User: What is the target, and where does the binder sit?

Model: It is a DUF4912 domain-containing protein from Moorella humiferrea, possibly just one domain of it. The site combines helical surfaces with neighboring strands, and the binder is a helical miniprotein of 94 residues.

User: Here are the sequences.

Target: MGGGAFGRAANELVCLLQDPRTLFVYWAFSPERMQVVRDFLDKFHPASPLVLRLVCKASPTHSREITLTFRPSGSHYFRDVDPSFAYHVELGLKTTRGQFLVLARTPGIIPGPFWAGQKAGEEAGAVKADKADKGEKELRNFISHRS

Starting binder: MEEEELEEIERELEELLKEASKYISEEIIRSVRETAELHIELFEVLRKKGMSPLEILNFLFNNFQVDLPPDVSDEERMAGLTLFMLILVRAARR

A model of the two together, with the target as the first chain:
Amino acid sequence: MGGGAFGRAANELVCLLQDPRTLFVYWAFSPERMQVVRDFLDKFHPASPLVLRLVCKASPTHSREITLTFRPSGSHYFRDVDPSFAYHVELGLKTTRGQFLVLARTPGIIPGPFWAGQKAGEEAGAVKADKADKGEKELRNFISHRS
Amino acid sequence: MEEEELEEIERELEELLKEASKYISEEIIRSVRETAELHIELFEVLRKKGMSPLEILNFLFNNFQVDLPPDVSDEERMAGLTLFMLILVRAARR
């Protein structure tokens, strides 16, 4: 039982299915990142909440948002989701001007098919936020190579 | 020396954007602009911690995401990222 998975990987946002209608989301951030976010909030956006979004672009009425306590790690259940829609999860800061600073975002999933794939022997049981996308990684390598 | 590196990076990003600009939609411009405003503020926080512009750019890319929709194509994503980087480098040079 590898029950100590939480907090082992820095800057992680993970979405799991508990069942076809229930998404379990957990996250953990490095202390370095959290300190920068705190300093950012203190200086520029002291009233801005940390939020977790379940985003359904095809049907906005199926999207949800919750306000979180500012902590380096946590978890949340999104229950009673419609398993036929595509969702992704975003963790971020919502400014009072309506801007959103994304800290992490998962790939999209459709719970019904994803759950069925797990039952058919597919090993993957989760979607995770990428550290960087492919294009960002290439551009970053270009900049780093200069130094 | 760092100013020369930033100028060259800016020039190279401008060159990359020539090919990528055809993939930049109004939605991408809006997302990039909003994200860039917040990242410029993050840049200021990191600058006060004594980080150089190049160190800051590396930190932001390792620890923060550009707010682009996950359903954009690889070309649209690269174009948006290139534009975002150019905006930050130009801000860093001011």

How should I read the outcomes?

Model: All structures are modeled, so every effect on binding is a prediction, not a measurement. Each variant edits the template, meaning the best binder so far, and is compared with it.

User: What does L42M/V66A do?

Model: Computed binding goes down sharply. In binder helix 2, Met42 touches the target's Phe40 and Leu101 as leucine does, while loop position 66 only grazes target Arg105 either way. Binder Arg77 loses its salt bridge to target Asp133, but the contacts do not clearly explain so large a drop.

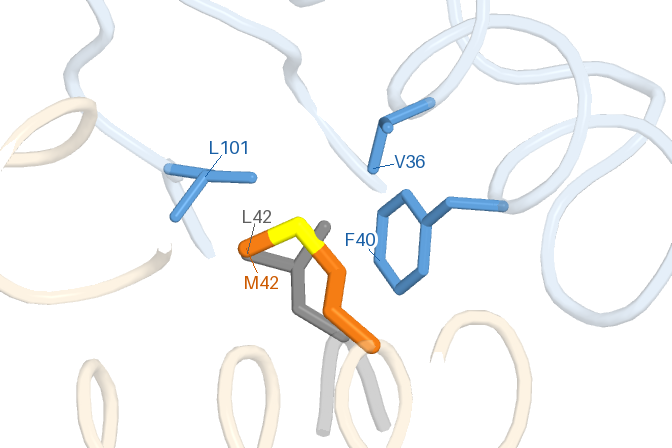
L42M near target Val36, Phe40 and Leu101, with the old side chain gray, the new one orange and target residues blue. Here and below, any dashes link polar atoms that lie close in one sampled model; some don't hold up in repeat predictions, and the text doesn't count them.

User: And E12R/E41K?

Model: Predicted affinity is lower. In helix 1, Arg12 gives up glutamate's salt bridge to target Arg146, while Lys41 keeps its contacts with target Phe40, Phe44 and His45. The charge reversal at 12 is the likelier cause, though it is not isolated.

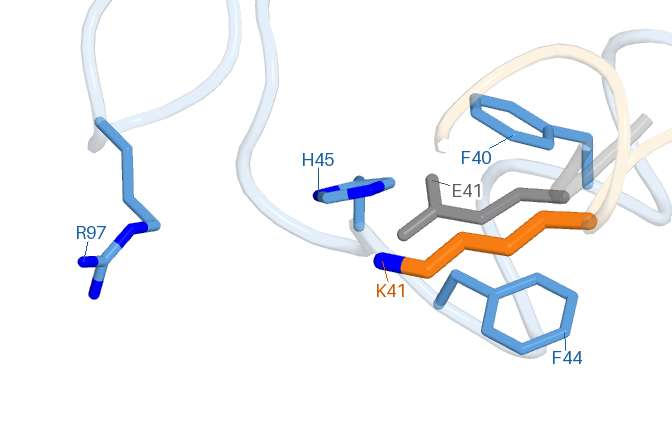
E41K beside target Phe40, Phe44, His45 and Arg97.

User: How about L38F/F64W/P69L?

Model: The combination is predicted to be very harmful, with no reliable docking. Template Leu38 lies against target Phe40, Gln99 and Leu101, and Phe64 against target Val37, Leu101 and Leu103. Larger side chains may crowd this patch. Pro69 has no steady target partner, but replacing it could alter the loop.

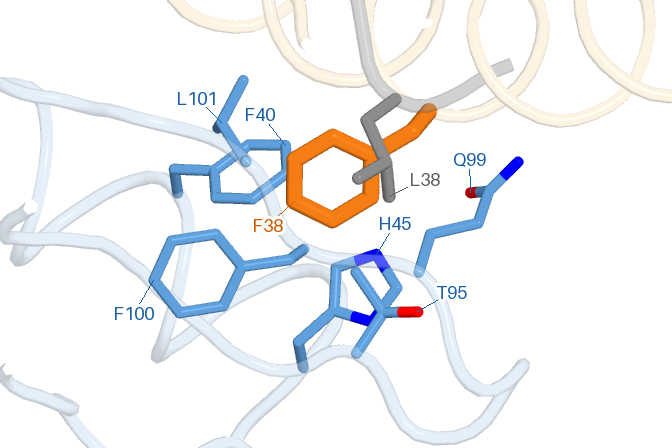
L38F among target Phe40, His45, Thr95, Gln99, Phe100 and Leu101.

User: What happens with I9L?

Model: It is predicted to be harmless, with no real gain. Leu9 keeps isoleucine's contact with target Arg146 and adds Phe142, while binder Met85 leaves target Leu139. The template stays.

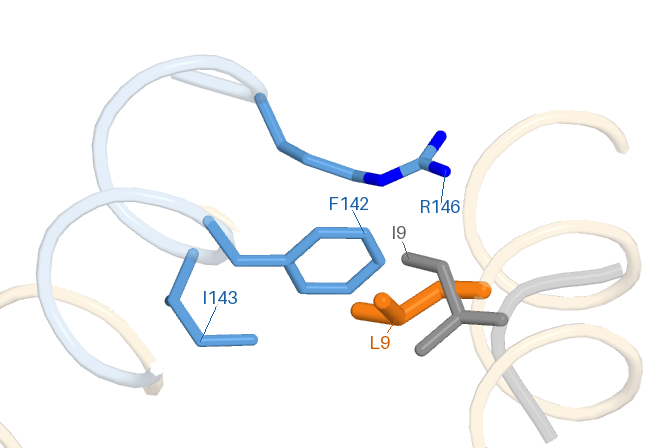
I9L near target Phe142, Ile143 and Arg146.

User: What about Q65G?

Model: Computed binding goes up, and this variant becomes the template. Gln65 only brushes the target, whereas Gly65 forms a hydrogen bond, backbone to backbone, with target Val102. Glycine's flexibility probably lets the loop settle against that strand. The backbone of binder Val66 now bonds to target Arg105, and binder Asp67 pairs with target Arg53, though the Arg77 salt bridge is lost.

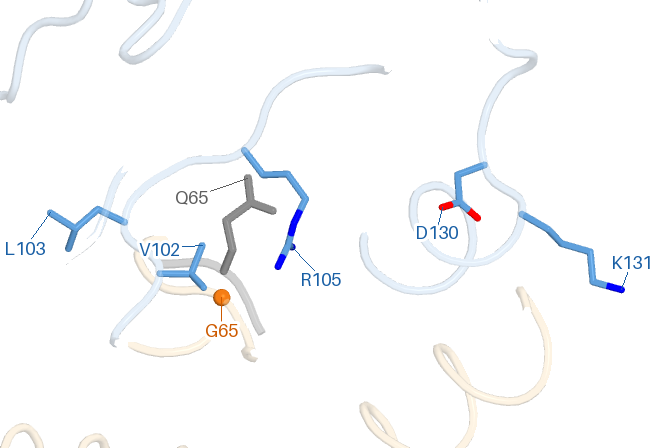
Q65G beside target Val102, Leu103, Arg105, Asp130 and Lys131.

User: How does L38M fare?

Model: Predicted affinity is lower. Met38 retains target Phe40, Gln99 and Leu101 but loses His45 and Thr95, suggesting that branched leucine fills this hollow better.

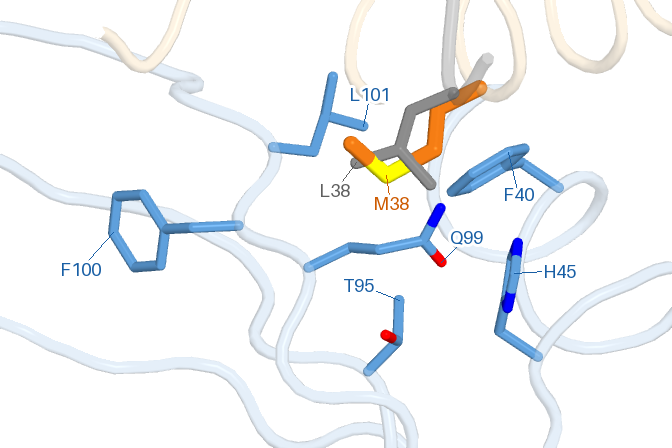
L38M among target Phe40, His45, Thr95, Gln99, Phe100 and Leu101.

User: And E41T/N63D/D74Q?

Model: Computed binding goes down steeply, and the placement becomes uncertain. In the template, Glu41 hydrogen-bonds to target His45, Asn63 meets target Arg33, and Asp74 touches target Lys131. Threonine may be too short at 41, but no edit can be singled out.

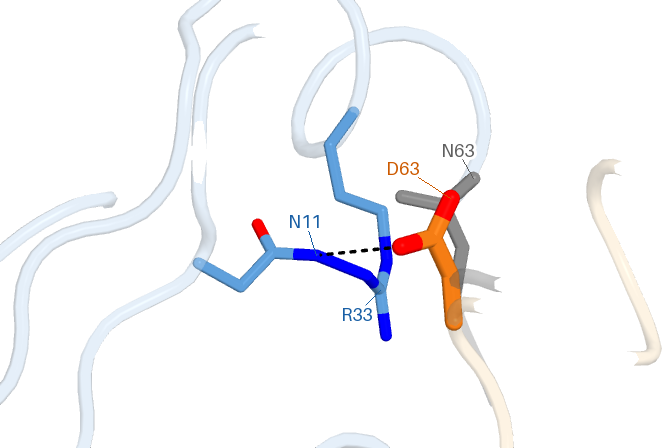
N63D near target Asn11 and Arg33.

User: What does E5D/D67Y do?

Model: The pair is predicted to be strongly harmful. The shorter Asp5 loses glutamate's hydrogen bond to the backbone of target Ser147. Tyr67 finds no steady partner, whereas aspartate pairs with target Arg53 and touches Phe100. Binder Val66 also loses its bond to target Arg105, so the loop may be dislodged.

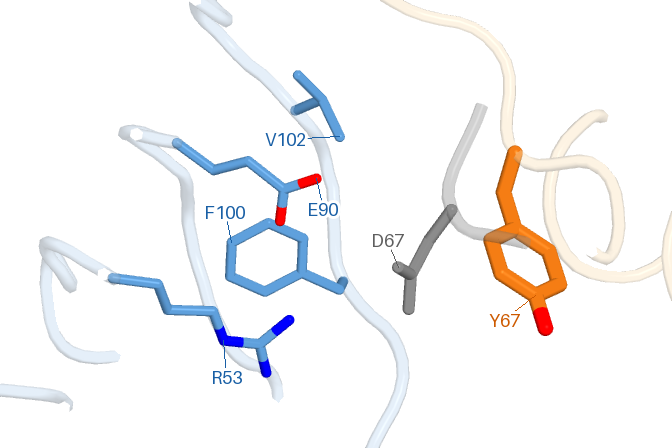
D67Y with target Arg53, Glu90, Phe100 and Val102.

User: How about K49N?

Model: Predicted affinity is much lower. Lys49, in helix 2, forms a salt bridge with target Asp39, which the short, neutral asparagine hardly reaches. The binder shifts and helix 1 rearranges its contacts, suggesting that this charge pair helps position it.

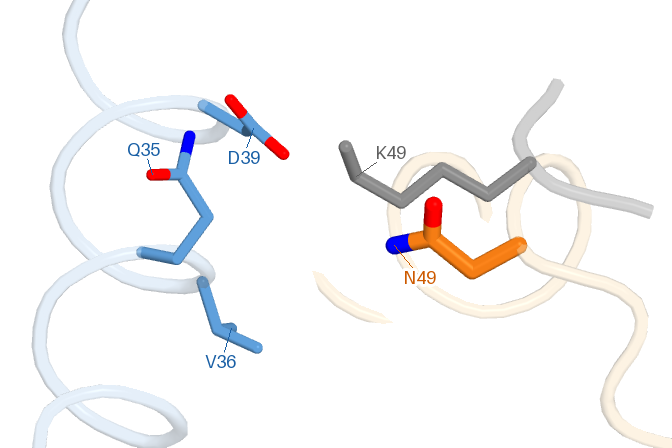
K49N near target Gln35, Val36 and Asp39.

User: What about L42S/D74Q/M85Q?

Model: Computed binding goes down heavily, with no dependable arrangement of the two chains. Template Leu42 covers target Phe40 and Leu101, Met85 touches target Leu139, and Asp74 sits by target Lys131. Polar replacements at 42 and 85 plausibly weaken hydrophobic packing, though the effects are inseparable.

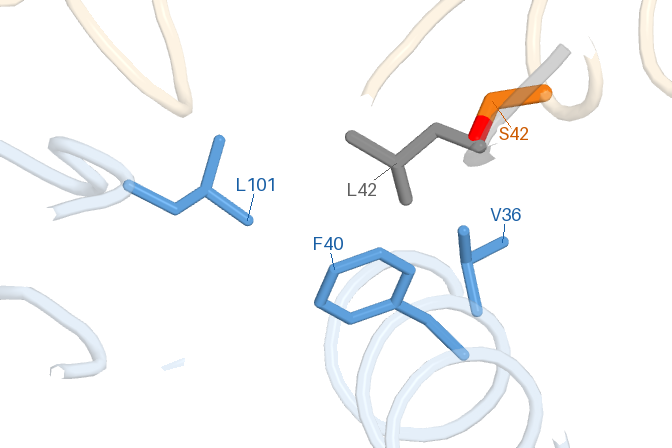
L42S laid onto the template's pose, with target Val36, Phe40 and Leu101.

User: And I9Y/D67I?

Model: Predicted affinity is far lower, and the docking is unresolved. Isoleucine at 67 cannot replace aspartate's salt bridge to target Arg53, and tyrosine may be too bulky where Ile9 meets target Arg146. Both variants replacing Asp67 fare badly, but each includes another edit.

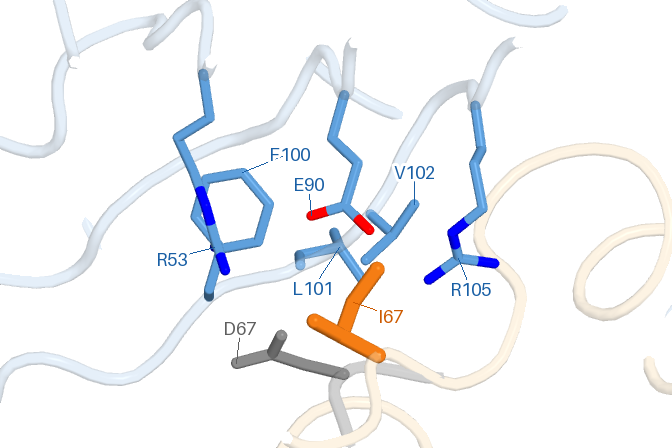
D67I laid onto the template's pose, with target Arg53, Glu90, Phe100, Leu101, Val102 and Arg105.

User: What happens with E12P?

Model: It is predicted to be harmful. Pro12 keeps neither glutamate's contact with target Phe142 nor its salt bridge to Arg146. Proline may also distort helix 1, although the lost bridge is common to this variant and the one with Arg12.

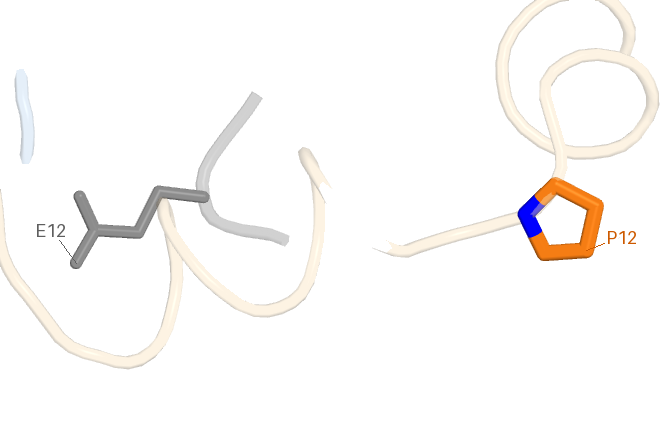
E12P with the old binder laid onto the new pose, and no target residue close enough to draw.

User: How does L46V/F64H fare?

Model: Computed binding goes down a long way. Val46 scarcely reaches target Val36, which leucine rests against. His64 keeps target Leu103 but loses phenylalanine's contacts with Val37 and Leu101. Both edits thin the hydrophobic packing, so either could be responsible.

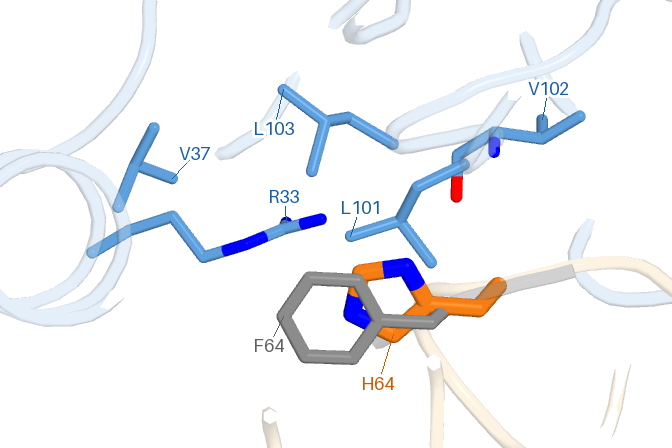
F64H among target Arg33, Val37, Leu101, Val102 and Leu103.

User: What about E37M?

Model: Predicted affinity is lower. Binder Glu37 makes a salt bridge to target Arg97 and a hydrogen bond to Gln99, and methionine makes neither. The binder shifts and helix 1 loses contacts with target Arg146, so this glutamate seems to act as an anchor.

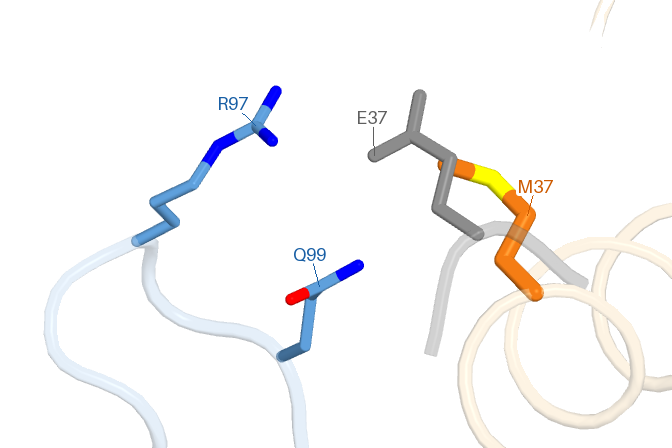
E37M beside target Arg97 and Gln99.

User: And N58S/N62D/M78I?

Model: Computed binding is essentially unchanged, so the template stays. Position 58 has little contact either way. Asp62 trades a hydrogen bond with target Ser144 for a salt bridge with Arg140, while Ile78 keeps target Gly135 but loses Ala132 and Leu139. Gains and losses may cancel.

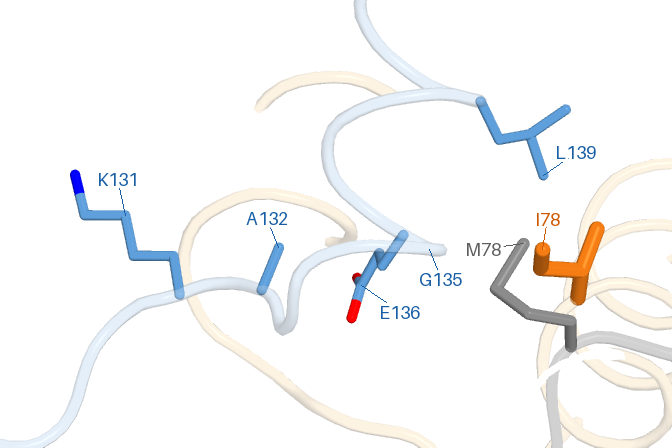
M78I near target Lys131, Ala132, Gly135, Glu136 and Leu139.

User: What does I9L/L38M do?

Model: Together they are predicted to be harmful. Leu9 moves from target Arg146 to Ile143, and Met38 again loses target His45 and Thr95, despite gaining Phe100. The separate variants point to L38M as the likely cause.

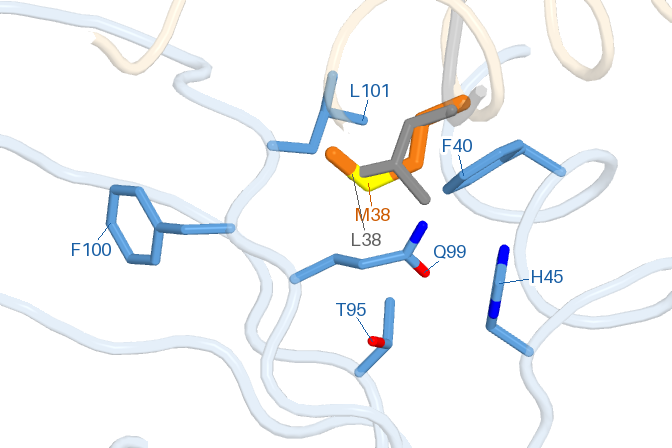
L38M with target Phe40, His45, Thr95, Gln99, Phe100 and Leu101.

User: How about I9M/V45I?

Model: Predicted affinity is higher, and both edits enter the template. Met9 reaches target Ile143 as well as Arg146. Ile45 keeps valine's contacts with target Asp39, Phe40 and Phe44, perhaps filling the space more fully. Either edit could supply the gain.

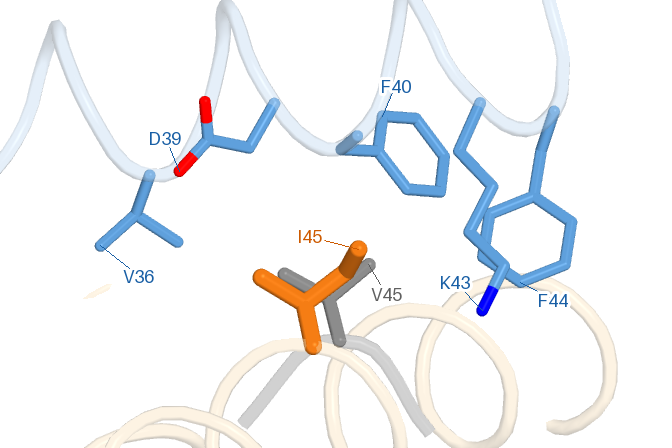
V45I beside target Val36, Asp39, Phe40, Lys43 and Phe44.

User: And E34D/T35S/F59W?

Model: This set is predicted to be helpful and is carried forward. Asp34 still touches target Gln99, and position 35 still only skims target Phe100. In helix 3, Trp59 keeps phenylalanine's contact with target Val36 and adds Arg33. Its broader ring is a plausible but unisolated cause.

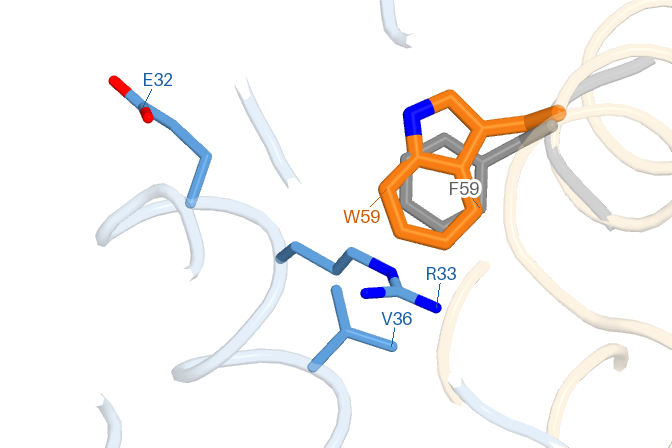
F59W near target Glu32, Arg33 and Val36.

User: Which design is best overall?

Model: The one combining I9M/E34D/T35S/V45I/F59W/Q65G. Its predicted affinity is far higher than the starting binder's, and its interface is modeled with confidence.

Final binder: MEEEELEEMERELEELLKEASKYISEEIIRSVRDSAELHIELFEILRKKGMSPLEILNWLFNNFGVDLPPDVSDEERMAGLTLFMLILVRAARR

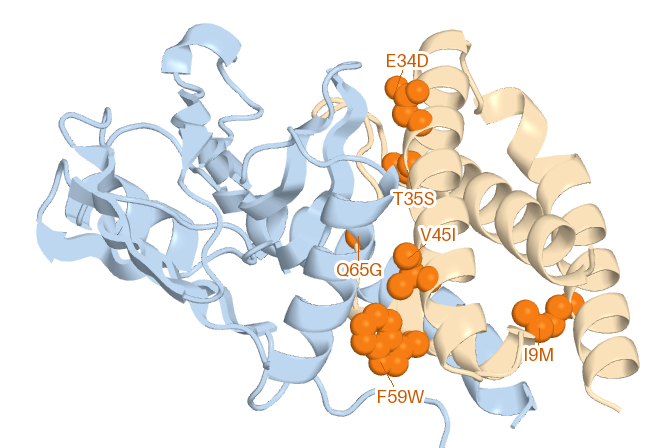
The final complex, with the target pale blue, the binder pale orange and side chains that differ from the start as orange spheres.

User: So what does this target want from a binder?

Model: The predictions favor closely fitted hydrophobic side chains over target Val36, Val37, Phe40, Leu101 and Leu103, supplied by binder Leu38, Leu42, Ile45, Leu46, Trp59 and Phe64. Binder Met9 and Met85 cover a second patch around target Ile143. Leucine at 38 and glycine at 65, which appears to let the loop bond to the target's strand, have support from single edits.

Around this core, they favor complementary charges: binder Glu12 with target Arg146, Glu37 with Arg97, Lys49 with Asp39 and, less certainly, Asp67 with Arg53. They disfavor breaking those pairs or putting proline in helix 1. Variants that make the core bulkier at 38 and 64, or smaller or more polar at 42, 46 and 64, also fare poorly, though that evidence comes from combined edits.